User: The target is a TolC family protein from Bacteroidota.

Target sequence: MKKIEVNIQSEINFKQSVLKAVGEASDALVQIQKLEEQQKIAEGLIVKSNETVKKADILFKYNSTTYVEVILVQTNKLQSELDLASLKTQRLNAITSVYRAVGGGWQ

Starting minibinder: MKDDIKIIAQKNLFKAHQKFFDLPDKRLKSLKSGGHDSDPDDQVAESLKGQKAYQKAKKVYRAVLAA

In silico complex, binder last:
Amino acid sequence: MKKIEVNIQSEINFKQSVLKAVGEASDALVQIQKLEEQQKIAEGLIVKSNETVKKADILFKYNSTTYVEVILVQTNKLQSELDLASLKTQRLNAITSVYRAVGGGWQ
Amino acid sequence: MKDDIKIIAQKNLFKAHQKFFDLPDKRLKSLKSGGHDSDPDDQVAESLKGQKAYQKAKKVYRAVLAA
């Protein structure tokens, strides 16, 4: 009787560990989807920002804007590029979390 | 309901981004049409207002996504 109870508890513990790993992997997959959407938006904004920097440079060459304007546009573009780099890093970390959740079940 | 708030915040982000980052294009088009350059102080004020609005819209969008 006690040997059977130990086997049942071990089976329950194993099933609980599997459910935890599935939950962790599912959470990480949702995070990956959210980050991919944000990355697409950030990439689109950067494309437009690149066009704007070129136009600001033209205006500056023709003395039709100030250096402050050029720096302001470039600074906001740089901030957007840093945001994208952060999103890419967060996405890689979320992918790593999926591997750990699945790989943890093998070890 | 959360999706509606996210859509609104995204639209506001694009609008504020467009308003700020389209300023050089508007000025370039005005020059090509023979318009006068605006006062440099007015240009700087407009750009700073646009930057502030864009940064605010970006902060709001990130907060909505984090919720």
């Amino acid at each position: 009787m006690k040997k059977i109870e130990v086997n049942i508890q071990s089976e329950i513990n194993f099933k609980q560990s599997v459910l935890k790993a599935v939950g962790e992997a599912s959470d990480a997959l949702v995070q990956i989807q959210k980050l991919e959407e944000q990355q697409k938006i950030a990439e689109g904004l950067i494309v437009k920002s690149n066009e704007t920097v070129k136009k600001a440079d033209i205006l500056f060459k023709y003395n039709s804007t100030t250096y402050v304007e050029v720096i302001l546009v470039q600074t906001n573009k740089l901030q957007s590029e840093l945001d994208l780099a952060s999103l890419k890093t967060q996405r890689l970390n979320a992918i790593t979390s999926v591997y750990r959740a699945v790989g943890g079940g093998w070890q | 309901m959360k999706d509606d708030i996210k859509i609104i915040a995204q639209k506001n982000l694009f609008k504020a981004h467009q308003k700020f980052f389209d300023l050089p294009d508007k000025r370039l088009k005005s020059l090509k049409s023979g318009g006068h350059d605006s006062d440099p102080d007015d240009q700087v004020a407009e750009s700073l207002k646009g930057q502030k609005a864009y940064q605010k819209a970006k902060k709001v969008y990130r907060a909505v996504l984090a919720a």

The structures, and every verdict on whether binding rises, falls or holds, are computed rather than measured.

Binder L13, in helix 1, rests on target L45. If the starting design acquires L13->Y, which way is binding predicted to move?

Reply: Probably nowhere, so the starting design remains the running best. Y13 still rests on target L45, while binder Q10 loses target I41. The larger ring seems to offer nothing beyond what leucine supplies.

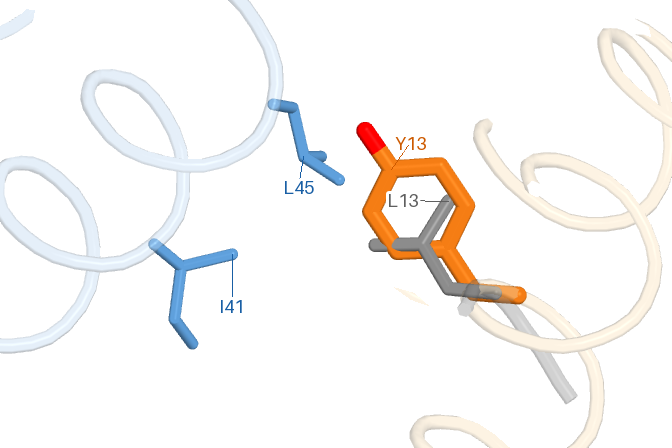
L13->Y near target I41 and L45, with the old side chain gray, the new one orange and target residues blue. Here and below, any dashes link polar atoms that lie close in one sampled model; the text goes by what most predictions agree on, which may be fewer bonds.

User: Binder P24, in helix 1, sits against target T52, K55 and A56. How would predicted binding shift with P24->Q?

Reply: It would probably strengthen, making this the running best. Q24 only grazes target T52, E69 and V73, but the pose shifts. Binder I7 gains target K34 and binder F21 gains target K48, while binder K6 loses its salt bridge to target E37. Proline disrupts helical hydrogen bonding, so removing it may let helix 1 settle better.

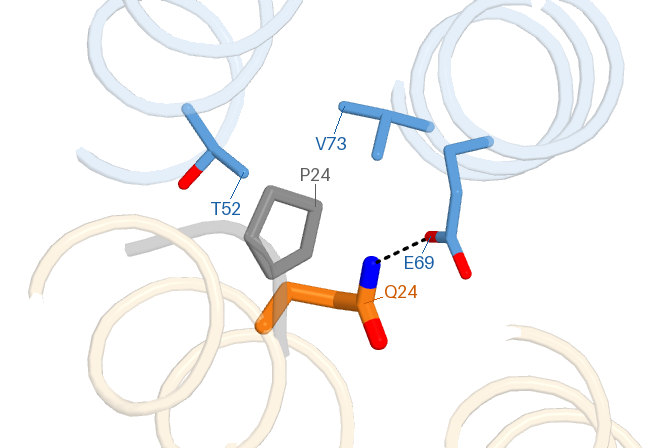
P24->Q with target T52, E69 and V73.

User: Binder F21 contacts target K48, S49, T52 and N76, binder L28 meets target K55, A56 and L59, and binder L48 brushes target L72. Is F21->M/L28->R/L48->E a predicted improvement?

Reply: No, it's a large step backward, with no reliable pose. Losing an aromatic ring and putting charges beside target leucines could each hurt, but their effects can't be separated.

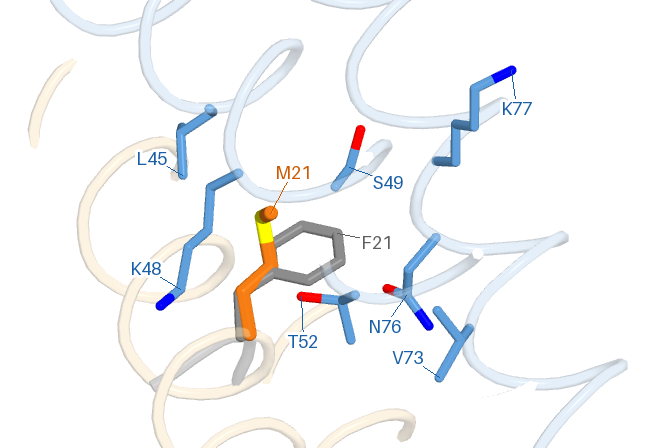
F21->M among target L45, K48, S49, T52, V73, N76 and K77.

User: Binder Q43, in helix 2, has no steady contact with the target. How would you describe the expected impact of Q43->F?

Reply: Positive, most likely, and it is carried forward. F43 lies against target E69, binder Q24 settles onto target V73, and binder Q51 gains a hydrogen bond to target Q79. The ring may add contact surface and steady helix 2.

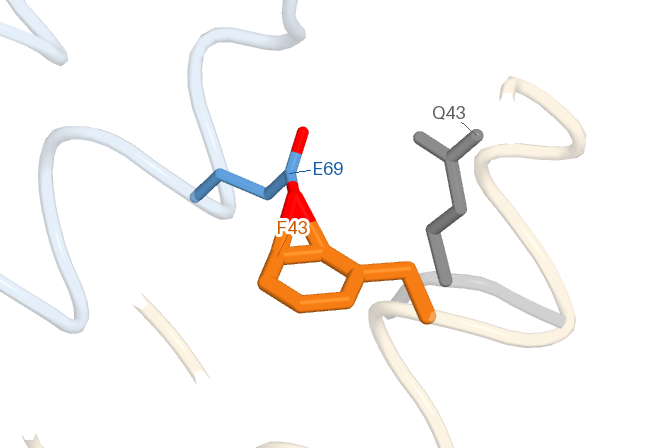
Q43->F beside target E69.

User: Binder I7, in helix 1, nestles against target K34 and L35. Is I7->K a predicted upgrade or downgrade?

Reply: A severe downgrade. K7 finds no steady partner, the pose shifts, and binder D3 and D4 lose their hold on target Q31 and K34. Isoleucine probably anchors this end of the helix, whereas lysine brings a like charge toward target K34.

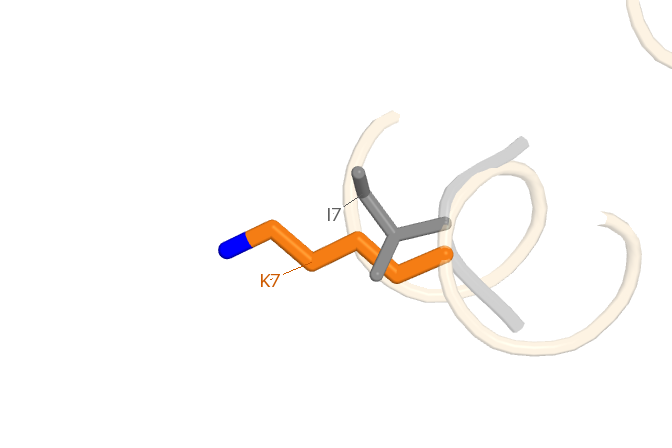
Close-up of I7->K, with no target residue near enough to draw.

User: Binder H17 hydrogen-bonds to target N76 and touches Q79 and S80. Binder D22 pairs with target K48, and binder L65 skims target S86 and Q90. What's the likely effect of H17->R/D22->M/L65->M?

Reply: Likely a large loss in binding, with no dependable pose. Methionine can't keep the salt bridge, and arginine may fit poorly where histidine sat, though no mutation can be blamed individually.

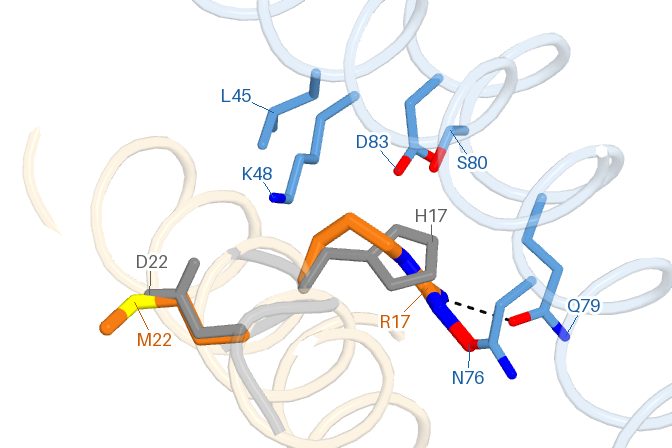
H17->R and D22->M with target L45, K48, N76, Q79, S80 and D83.

User: Binder Q10 lies against target Q38 and L87, binder F20 against target L72 and N76, and binder F43 against target E69. If the running best acquires Q10->F/F20->A/F43->A, where does predicted binding go?

Reply: Sharply downward, and no convincing pose emerges. The alanines strip aromatic surface from both helices while phenylalanine may crowd position 10. Any of these could be responsible.

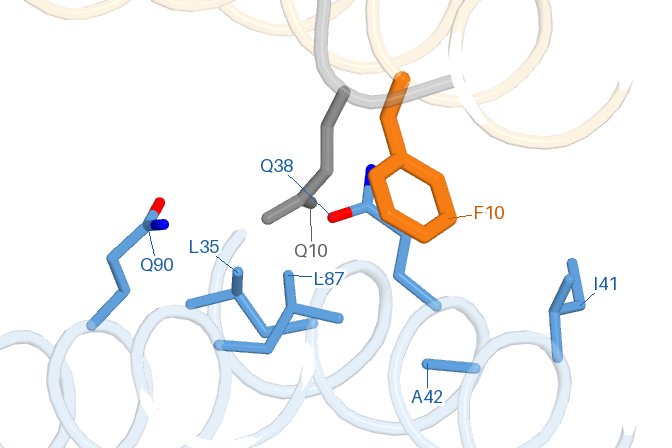
Q10->F among target L35, Q38, I41, A42, L87 and Q90.

User: Binder K32 makes glancing contact with target L59. How would modelled binding shift with K32->S?

Reply: It would likely weaken a great deal, leaving no trustworthy pose. So faint a contact doesn't explain that. Serine's lower preference for helices is one possibility.

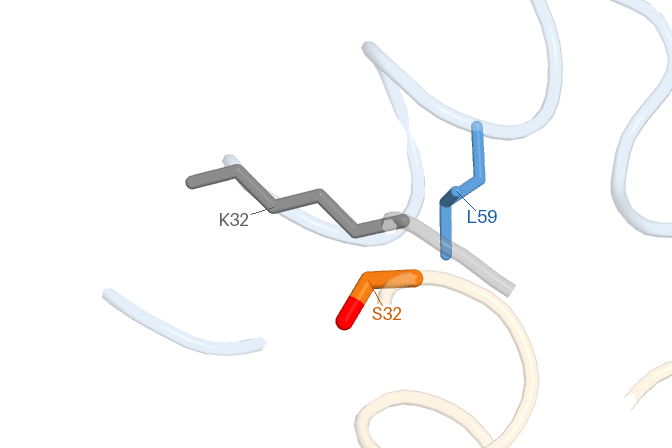
K32->S beside target L59.

User: Back at binder Q10, which touches target Q38 and L87, is Q10->N a predicted improvement?

Reply: No, it's a major setback, and the binder can't be placed with confidence. Asparagine keeps the amide but is a carbon shorter and less suited to a helix, so glutamine's reach and shape seem to matter.

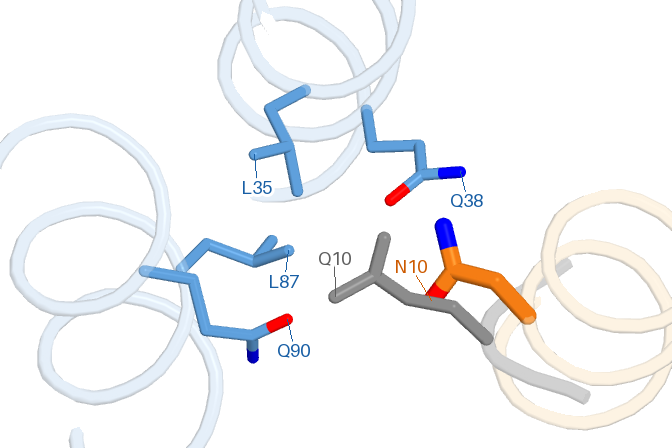
Q10->N with target L35, Q38, L87 and Q90.

User: Binder Q51, in helix 2, hydrogen-bonds to target N76 and Q79. What impact is expected from Q51->P?

Reply: Negative, most likely. P51 has no steady target contact, and binder Y54 loses target Q79 and D83, although binder K58 picks up a hydrogen bond to target Q79. Proline lacks glutamine's side-chain amide and probably distorts the helix too.

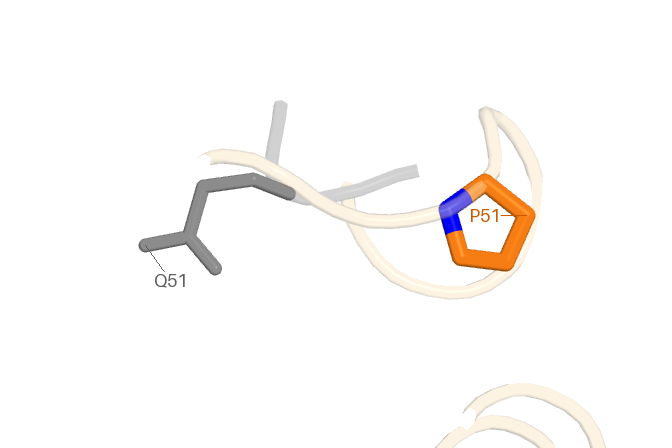
Close-up of Q51->P, with no target residue within drawing range.

User: Binder Q24 rests on target T52 and V73, binder K29 grazes target K55, and binder Q55 hydrogen-bonds to target Q79. Is Q24->L/K29->G/Q55->R an upgrade or a downgrade in the predictions?

Reply: A large downgrade. L24 meets target L59 instead, G29 has no steady partner, and R55 only brushes target L72. Binder F14 also loses target Q38 and I41. The missing hydrogen bond and a helix-loosening glycine are plausible causes, but neither is isolated.

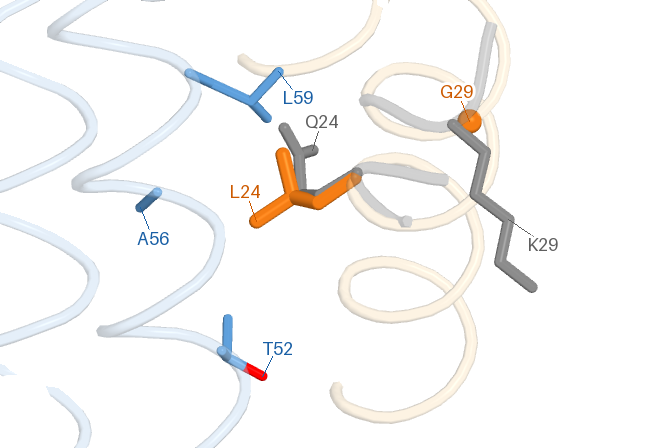
Q24->L and K29->G with target T52, A56 and L59.

User: Binder F14 sits among target Q38, I41, A42, L45 and L87. Binder Q18 touches target L45, and binder L31 touches target L59. What's the likely effect of F14->N/Q18->H/L31->E?

Reply: Likely a steep loss in binding, without a reliable pose. Polar or charged side chains replace hydrophobic ones facing greasy target surfaces, which probably costs packing, though each mutation's share is unknown.

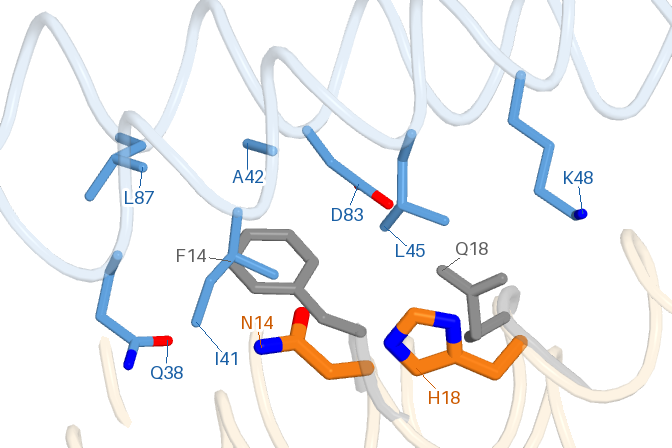
F14->N and Q18->H with target Q38, I41, A42, L45, K48, D83 and L87.

User: Binder Q10 still lies against target Q38 and L87. Which way would Q10->K move predicted binding?

Reply: Far downward. K10 forms a salt bridge with target E37 and touches I41, but the pose shifts and binder D3, D4 and I7 lose contacts at target Q31 and K34. The new pairing apparently can't make up for them. As with asparagine, glutamine seems the better fit.

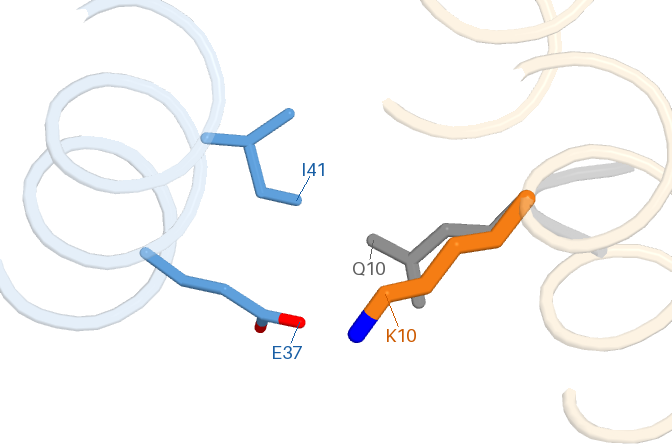
Q10->K with target E37 and I41.

User: Binder D3, near the start of helix 1, touches target Q31. How would computed binding shift with D3->H?

Reply: It would probably not shift, so D3 stays. H3 keeps the contact with target Q31, and binder L31 gains target T65. This peripheral contact doesn't seem to need a negative charge.

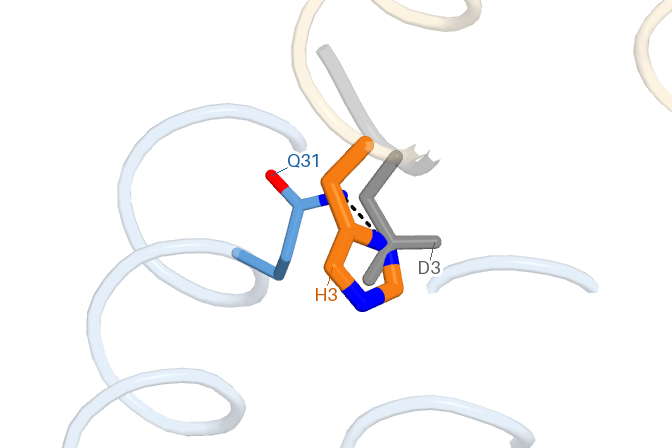
D3->H beside target Q31.

User: Binder F14 occupies the patch around target I41, L45 and L87, binder D25 forms a salt bridge with target K55, and binder L65 skims target S86 and Q90. Is F14->Q/D25->E/L65->Q expected to be an improvement?

Reply: No, it's a big step backward, with no credible pose. Glutamate at least preserves the charge at 25. Losing the F14 ring is a suspect shared with the F14->N variant, but both include other mutations.

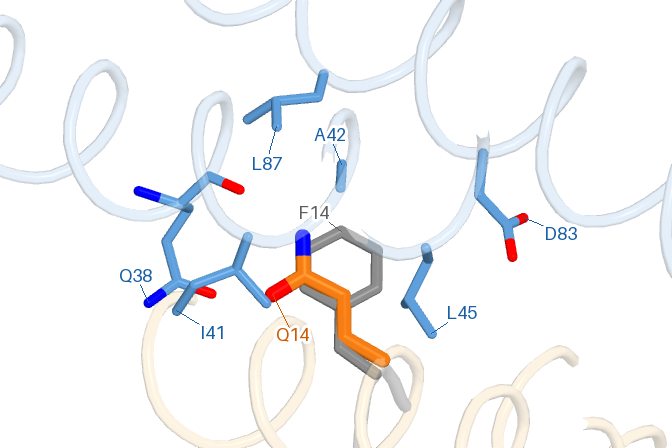
F14->Q among target Q38, I41, A42, L45, D83 and L87.

User: Binder H17 hydrogen-bonds to target N76 and touches Q79 and S80, binder F20 rests on target L72 and N76, and binder R62 has no steady partner. How would you describe the predicted impact of H17->F/F20->Y/R62->N?

Reply: Positive, most likely, and this becomes the running best. The pose shifts, with F17 spanning target L45, K48, S49, T52 and N76. Y20 lies on target T52 and V73 and hydrogen-bonds to E69, while N62 makes no steady contact. Broad packing by F17 and the hydroxyl of Y20 may both help, but the credit belongs to the set.

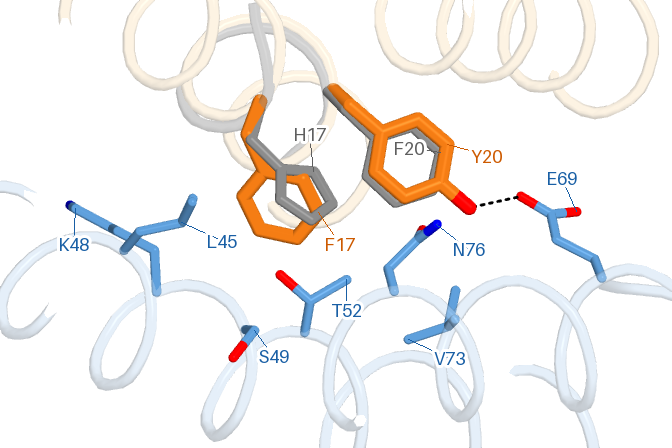
H17->F and F20->Y with target L45, K48, S49, T52, E69, V73 and N76.

User: In that design, binder K11 forms a salt bridge with target E37 and leans on I41. Is K11->D a predicted upgrade or downgrade?

Reply: A heavy downgrade, and no dependable pose remains. Aspartate probably turns attraction to target E37 into repulsion, and it lacks the long carbon chain that covers target I41.

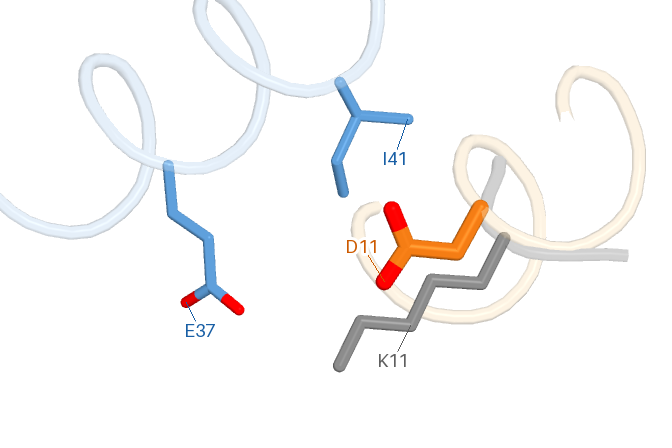
K11->D with target E37 and I41.

User: Binder M1 grazes target K34, binder Y54 lies against target N76, and binder L65 brushes target D83. What's the likely effect of M1->I/Y54->R/L65->N?

Reply: Likely a large loss in binding, with the pose left uncertain. Y54 has the firmest contact of these, so swapping its ring for a flexible, charged side chain is a plausible but unproven cause.

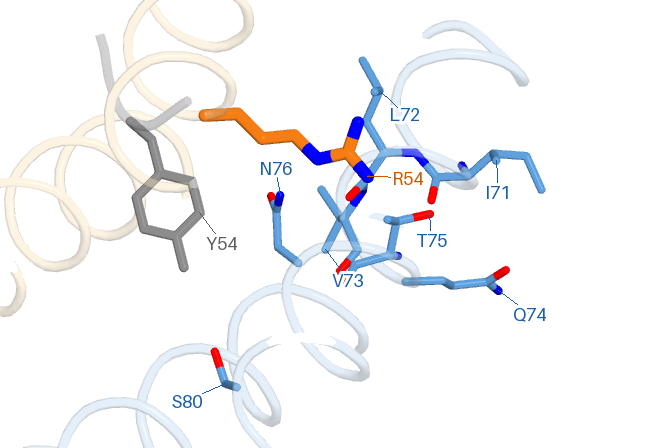
Y54->R with target I71, L72, V73, Q74, T75, N76 and S80.

User: Binder I7 contacts target K34, E37 and Q38. Binder Q10 touches target Q38 and I41 and hydrogen-bonds to the Q38 backbone, while binder K11 pairs with target E37 and leans on I41. Where would I7->F/Q10->T/K11->E take predicted binding?

Reply: Steeply downward, with no reliable pose. As with K11->D, an acid at 11 would face target E37. The bulkier F7 and shorter T10 may also fit badly, so the blame can't be divided.

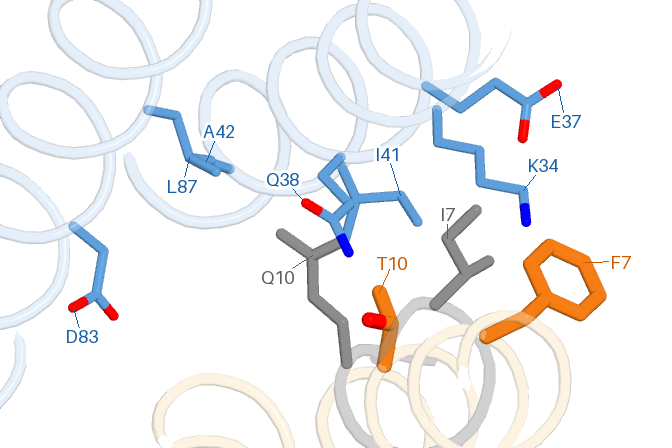
I7->F and Q10->T with target K34, E37, Q38, I41, A42, D83 and L87.

User: Which design is best overall, and what does this target want from a binder?

Reply: The best carries P24->Q, Q43->F and H17->F/F20->Y/R62->N. It is predicted to bind far better than the starting design, with a confidently modelled interface.

Final sequence: MKDDIKIIAQKNLFKAFQKYFDLQDKRLKSLKSGGHDSDPDDFVAESLKGQKAYQKAKKVYNAVLAA

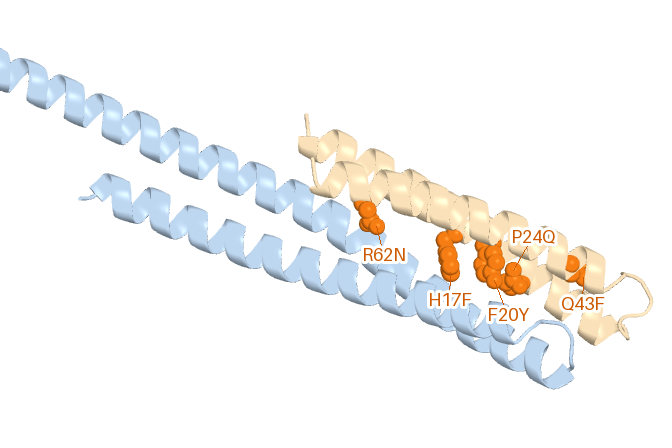
The final complex, with the target pale blue, the binder pale orange and side chains that differ from the start as orange spheres.

The predictions favor a long helix 1 with an aromatic middle. Binder F14, F17, Y20 and F21 cover the target from L45 to K55 and across to V73, with Y20 also bonding to target E69. Aliphatic side chains flank them, with binder I7 against target K34, E37 and Q38, and binder L28 against target I58 and L59.

They also favor matched charges, pairing binder D4 with target K34, binder K11 with target E37, binder D25 with target K55, and binder R27 with target E69. Glutamine suits binder position 10, by target Q38, and position 51, by target N76, where binder Y54 adds a ring. Phenylalanine at binder position 43 is favored when introduced, though it isn't among the final contacts. Binder positions 3 and 13 tolerate the swaps tried.

The predictions argue against proline at binder positions 24 and 51, lysine at 7, asparagine or lysine at 10, an acid at 11, and serine at 32. Less certainly, since the evidence comes from combined mutations, they also discourage trading the interface's hydrophobic side chains for small or polar ones.